# A minibinder against the UPF0435 protein GTNG_0390

An arginine near the C-terminus of GTNG_0390, a UPF0435 protein from Geobacillus thermodenitrificans, puts a positive charge at the edge of a largely hydrophobic site.

Target sequence: MDLSKRSAENVEYMIEQLKQKLKVMNFDALKPSHFSEEWYDELKDIYEMVMKRETFSPSEMQAIVEELGNLRKK

Starting 74-residue minibinder: MSLEERLAEAIEGKGAGEIARILFSLAEEYGPATMVSAIAQYAKDNPLDDDTELAMSILYNYFEDELEREAAAQ

Co-folded model of the target and the binder:
Amino acid sequence: MDLSKRSAENVEYMIEQLKQKLKVMNFDALKPSHFSEEWYDELKDIYEMVMKRETFSPSEMQAIVEELGNLRKK
Amino acid sequence: MSLEERLAEAIEGKGAGEIARILFSLAEEYGPATMVSAIAQYAKDNPLDDDTELAMSILYNYFEDELEREAAAQ
Repeated sequence: MDLSKRSAENVEYMIEQLKQKLKVMNFDALKPSHFSEEWYDELKDIYEMVMKRETFSPSEMQAIVEELGNLRKK
Repeated sequence: MSLEERLAEAIEGKGAGEIARILFSLAEEYGPATMVSAIAQYAKDNPLDDDTELAMSILYNYFEDELEREAAAQ
């Protein structure tokens, strides 16, 4: 998937990959429809940071949740 | 006061990032196993707003993974 291109399809892809990586299976907390293309670059930055790591410190995880929450409400 | 009651009071009106911070703070006091149980019970007993759902869904799995890592290290 070429993520350099802003699209709803790429938003959906990034959210699904985040759900799998963070193992968000039992809650409907990360839906592609909750994220706007308006903040695409910000979502991509989070996506890339999360996909680089195997484990997360508490402060890293808190920051991830905070940023996802902020992007979702726009 | 019960842990569920502490949790409910602490997260009332908070955004997803602050809820995540609060959950990690409680995990320092009670440990990840207790937090998994408390989050599951809270979710059964209470409707979750969007911010609570996001934070709890991600951190529930984070604490489960921590337990698995601890068990593997034994």

All structures and binding effects described here were inferred by computation, not observed in experiments.

At the start, binder helix 4 ran from target R72 past M61 and V65 to K23, while helix 2 leaned on target P58 and Q62. Each design changed the best binder so far, called the parent.

## Helices 2 and 4 across the site

The first change was Y62Q in helix 4, where the tyrosine hydrogen-bonded to the backbone of target F56 and lay against F56 and M61. Set against the parent, the variant's predicted binding was inferior. Glutamine kept the hydrogen bond but lost the packing, suggesting that the ring itself mattered.

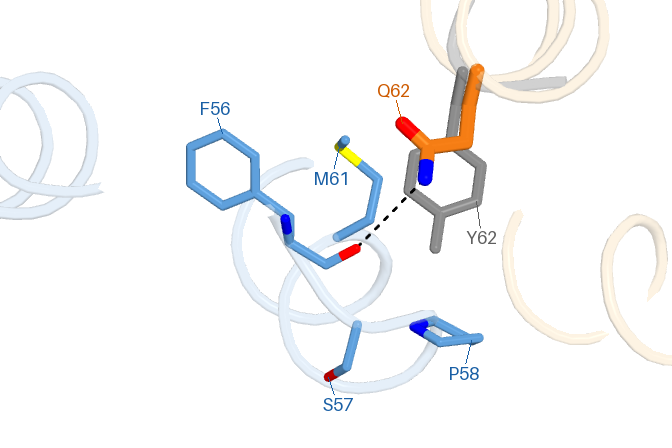
Y62Q is shown with the old side chain in gray, the new in orange, and target F56, S57, P58 and M61 in blue. In every panel, a dashed line is a polar contact in that particular model; some don't hold up in repeat predictions, and the text doesn't count them.

Next came F24M, D50Q, E53N and I58F. Binder F24 had touched target P58 and M61, while D50's backbone bonded to target R72. E53 had met target F27 and A29, and I58 target M61 and V65. With these changes, binding was expected to stay about the same. F58 reached further, to target L22, V24, L30 and L68, and N53 bonded to target N26, but the added contacts brought no evident net gain.

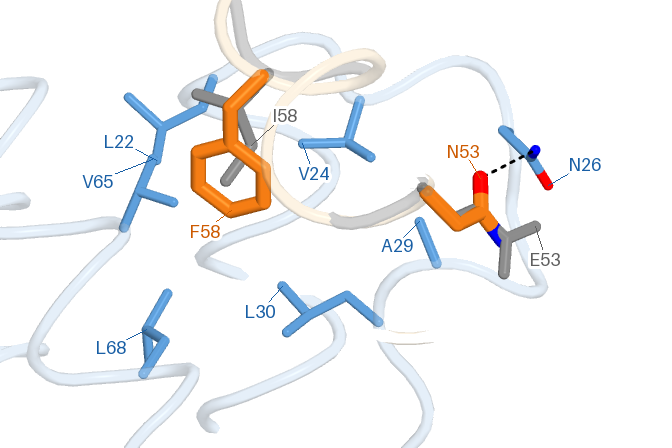
I58F and E53N are shown with target L22, V24, N26, A29, L30, V65 and L68.

Another design combined F24L, L59I, N61G and D65Q. Binder F24 lay on target P58 and M61, L59 grazed target M61 and V65, and N61 and D65 met target K23, the latter through a salt bridge. The variant was predicted to perform better than the parent and replaced it. I59 settled against target M61 and V65, L24 met target P58 and Q62, and Q65 bonded to the backbone of target L22. Glycine may have let the target's loop approach, since binder S57 gained a backbone bond to target M25, but no single change can be credited.

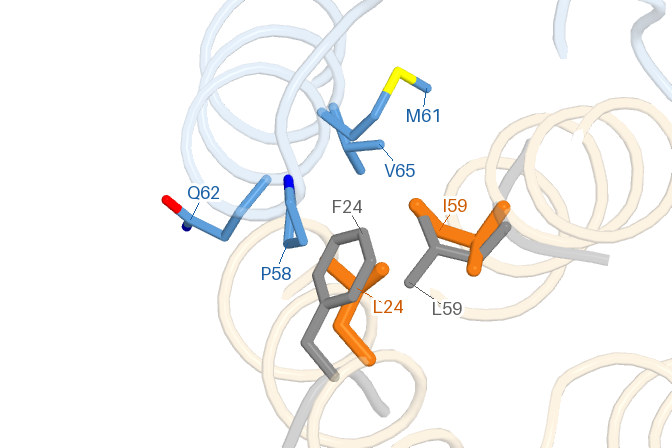
F24L and L59I are shown with target P58, M61, Q62 and V65.

## Beside the target's M25 loop

Y60H replaced a helix 4 ring resting on target M25. Its computed effect on binding was neutral, and the parent stayed. Histidine also lay on that methionine, so either ring apparently served.

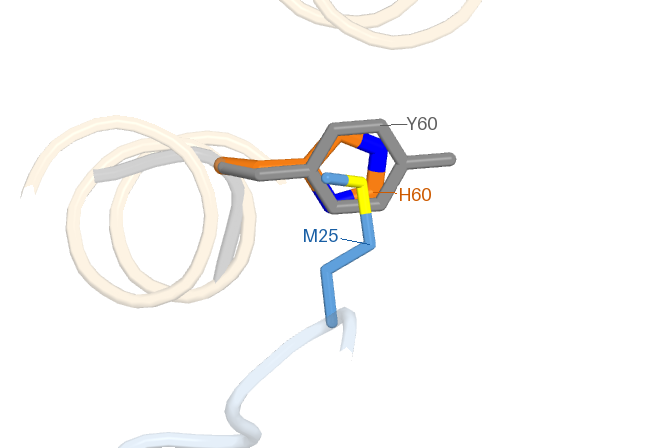
Y60H is shown beside target M25.

S37D and Q41S, at helix 3 positions without lasting target contact, came with E53A and S57G. Binder E53 had touched target F27 and A29, while S57 met target F27 and the backbone of M25. Predicted binding was indistinguishable from the parent's, and the changes were dropped. G57 kept the backbone bond, which needs no side chain. New contacts from binder I39 and M56 to target F27 perhaps offset the lost packing.

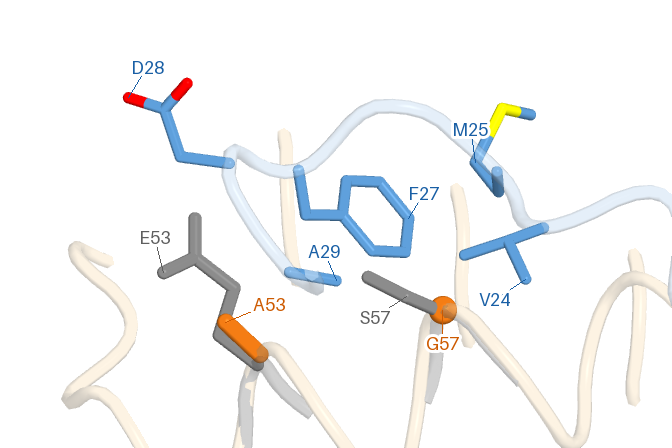
S57G and E53A are shown with target V24, M25, F27, D28 and A29.

## Between target V65 and R72

L54Y changed a helix 4 leucine that sat against target L68 and R72. Binding was expected to strengthen, and this design became the parent. Tyrosine spanned target L30, V65, G69 and R72 and hydrogen-bonded to the backbone at V65 and G69. The gain probably came from pairing a broad ring with a hydroxyl, whose bonds leucine cannot make.

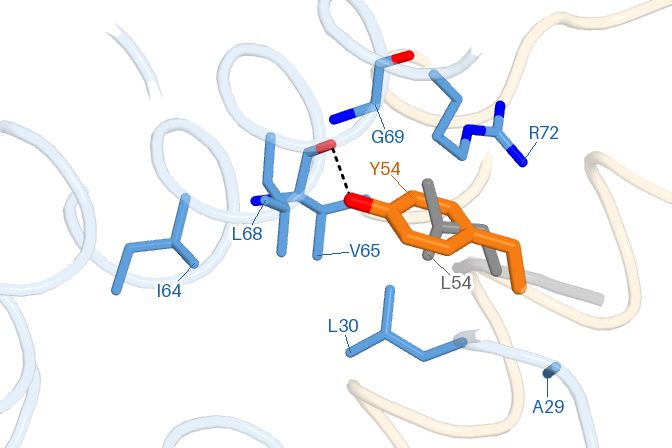
L54Y is shown among target L30, V65, L68, G69 and R72.

R21Q, L24T, Y54V and M56R followed. Binder R21 had grazed target Q62, L24 touched target P58 and Q62, Y54 bonded to target V65 and G69, and M56 had no stable partner. The variant was predicted to perform far worse than the parent. It could not be placed reliably on the target, so lost packing at binder positions 24 and 54 is only a plausible cause.

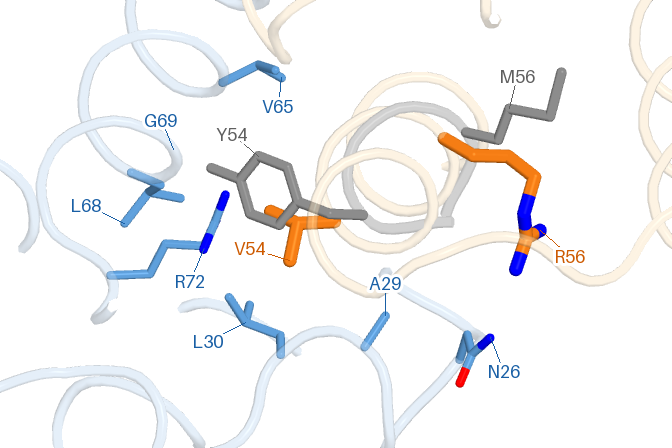
Y54V and M56R are shown with target N26, L30, V65, G69 and R72.

The next design carried A16D, D50W, M56L and S57W. Binder A16 had brushed target V65 and R72, D50 brushed that same arginine, M56 lacked a partner, and S57 bonded to the backbone of target M25. The predicted effect was neutral, so the parent stood. D16 formed a salt bridge with target R72, W50 lay on target H34 and R72, and W57 covered target N26 and A29. Binder G17 and A20 lost their hold on target Q62, possibly cancelling those gains.

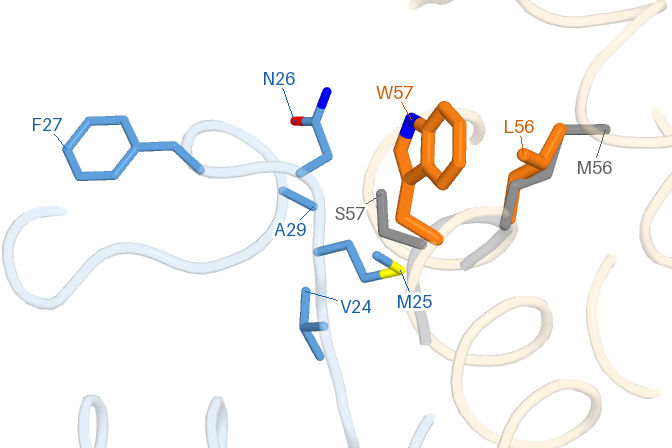
S57W and M56L are shown with target V24, M25, N26, F27 and A29.

Y54L and M56F altered the tyrosine bonded to target V65 and G69 and the unengaged methionine nearby. Compared with the parent, modelled binding was far inferior. Leucine touched target L30, L68 and R72 without those bonds, and F56 met target F27. Since L54Y alone had helped, its reversal probably explained part of the drop, though M56F may have contributed.

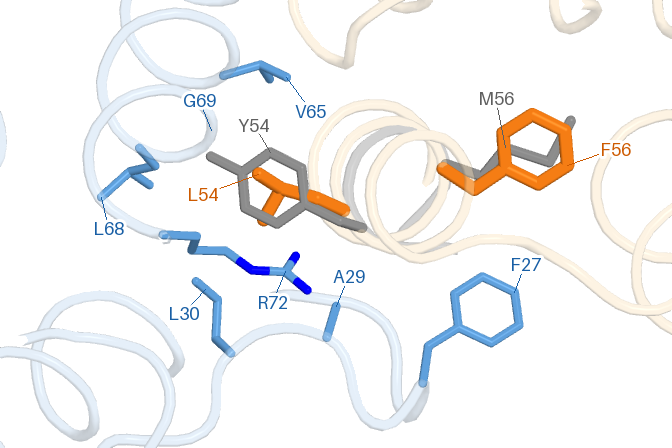
Y54L and M56F are shown with target F27, L30, V65, L68, G69 and R72.

## Around target Q62 and K23

A20N, L48W, Y54I and Q65F came together. Binder A20 had nestled against target Q62 and V65, loop residue L48 had no regular contact, Y54 bonded to target V65 and G69, and Q65 engaged target L22 and K23. Binding was expected to weaken greatly. No trustworthy complex emerged; losing the tyrosine was one likely cause, and crowding at binder position 20 another possibility.

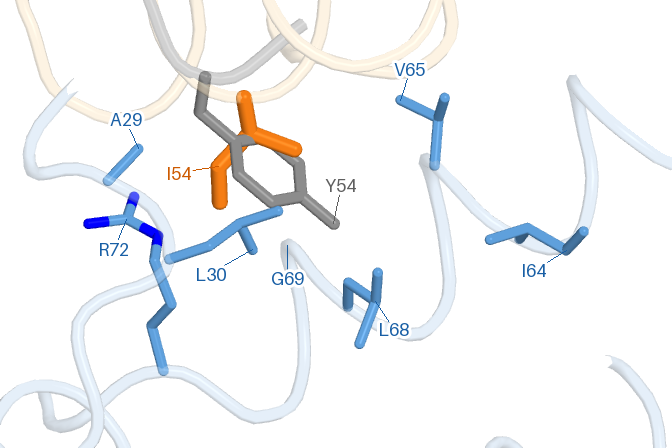
Y54I is shown among target L30, V65, L68, G69 and R72.

Then came A20Q, G61Y, Y62A and Q65D. Binder A20 and Q65 had the contacts just described, G61 skimmed target L22 and K23, and Y62 held target F56 and M61. In the prediction, this variant performed far worse than the parent. Its placement was uncertain, but enlarging two small residues while removing the Y62 ring could have spoiled the fit.

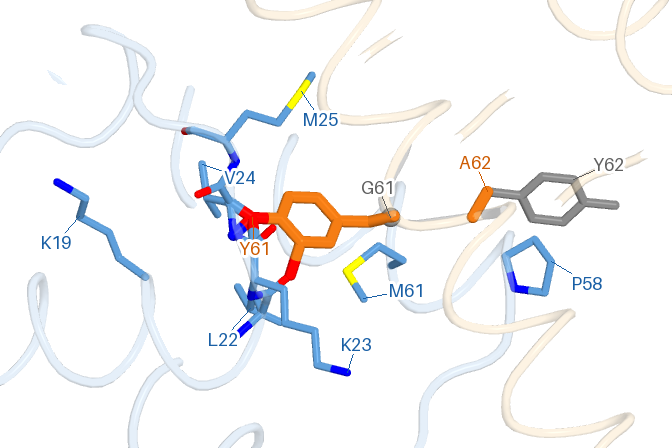
G61Y and Y62A are shown near target L22, K23, P58 and M61, with the old binder laid onto the new pose.

Y60H returned alongside E68A in helix 4. Binder Y60 had rested on target M25, and E68 formed a salt bridge with target K23. The computed effect was slightly favorable, and both changes were carried forward. The bridge disappeared, H60 and binder I39 touched target M25, and binder S57 gained a bond to the backbone of target N26. A snugger fit at this loop may explain the gain. Y60H alone had been neutral on an earlier parent, however, and E68A was never tried alone.

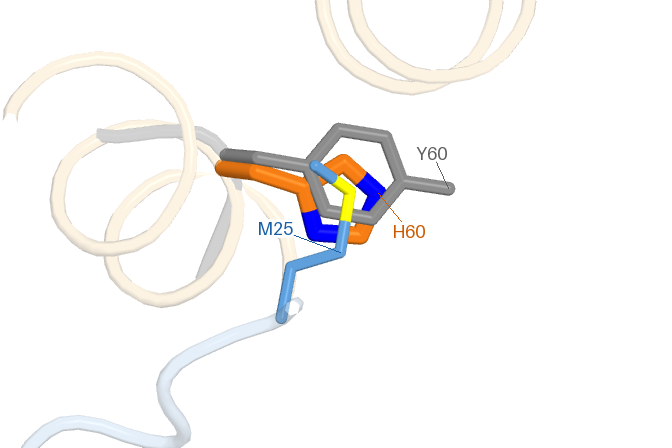
Y60H is shown with target M25.

S57G and G61N changed the serine bonded to the backbone of target M25 and N26 and the glycine skimming target L22 and K23. Predicted binding was inferior to the parent's. N61 bonded to the backbone of target L22 and K23, but G57 lost both of serine's bonds. Glycine at 57 had earlier kept its backbone bond, so the larger residue at 61 may have displaced the loop.

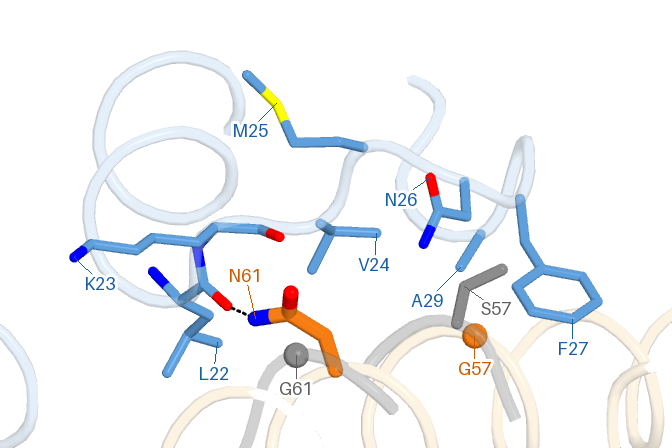
S57G and G61N are shown along target L22 through F27 and A29.

A20L and Q65E replaced the alanine against target Q62 and V65 and the glutamine engaging target L22 and K23. Binding was expected to weaken sharply, and no dependable arrangement was found. Leucine may have been too bulky, but every design enlarging binder position 20 also changed 65, so their effects could not be separated.

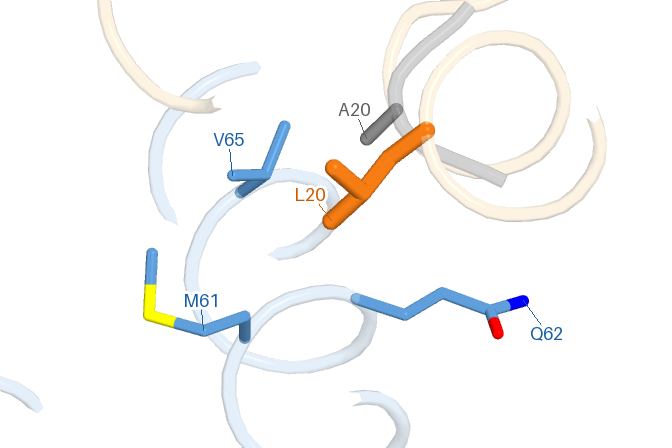
A20L is shown with target M61, Q62 and V65.

## The rim of the interface

R21K, S25D, D49S and E53A altered polar positions. Binder R21 had grazed target Q62, S25 and D49 had no lasting contacts, and E53 bonded to target N26 and touched A29. The variant was predicted to perform on par with the parent, which was kept. A53 hardly reached the target, but binder A43, L48 and M56 gathered around target F27, perhaps compensating.

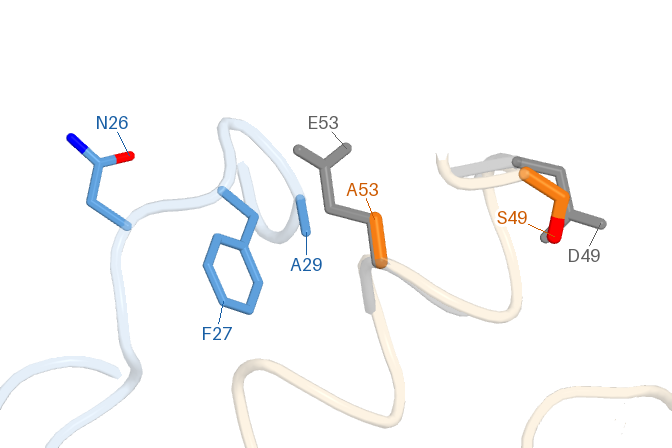
E53A and D49S are shown with target N26, F27 and A29.

## The whole interface

The best design was the one that added Y60H and E68A to F24L, L54Y, L59I, N61G and D65Q. Its interface was modelled confidently, and its predicted binding was far better than the starting design's.

Final sequence: MSLEERLAEAIEGKGAGEIARILLSLAEEYGPATMVSAIAQYAKDNPLDDDTEYAMSIIHGYFEQELAREAAAQ

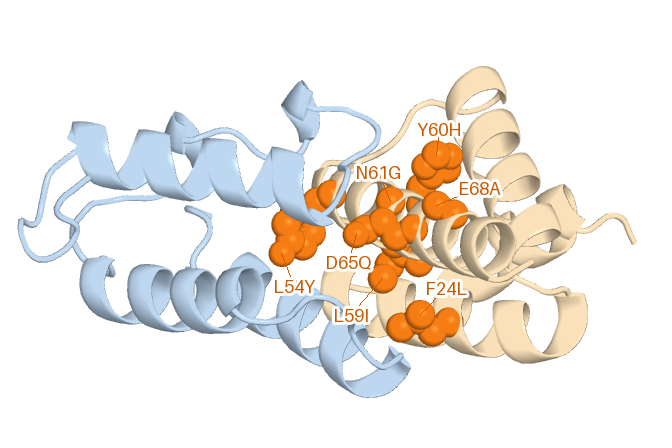
The final complex is shown with the target in pale blue, the binder in pale orange, and side chains differing from the start as orange spheres.

The predictions favor a binder anchored by two helix 4 tyrosines, each combining ring packing with hydrogen bonding to the target's backbone: Y54 at target V65 and G69, and Y62 at target F56. Between them, aliphatic I58 and I59 cover the patch formed by target M61 and V65. On helix 2, small G17 and A20 and hydrophobic L24 fit around target Q62.

Along the target's loop from L22 to N26, the favored combination is serine at binder position 57, a ring at 60, glycine at 61 and glutamine at 65. Acidic D51 complements target R72 and K74. The predictions argue against replacing either tyrosine with a smaller residue and, less certainly, against enlarging positions 20 and 61 or replacing Q65. Designs with added aromatic bulk at 50, 57 or 58 gained contacts without a predicted gain in binding.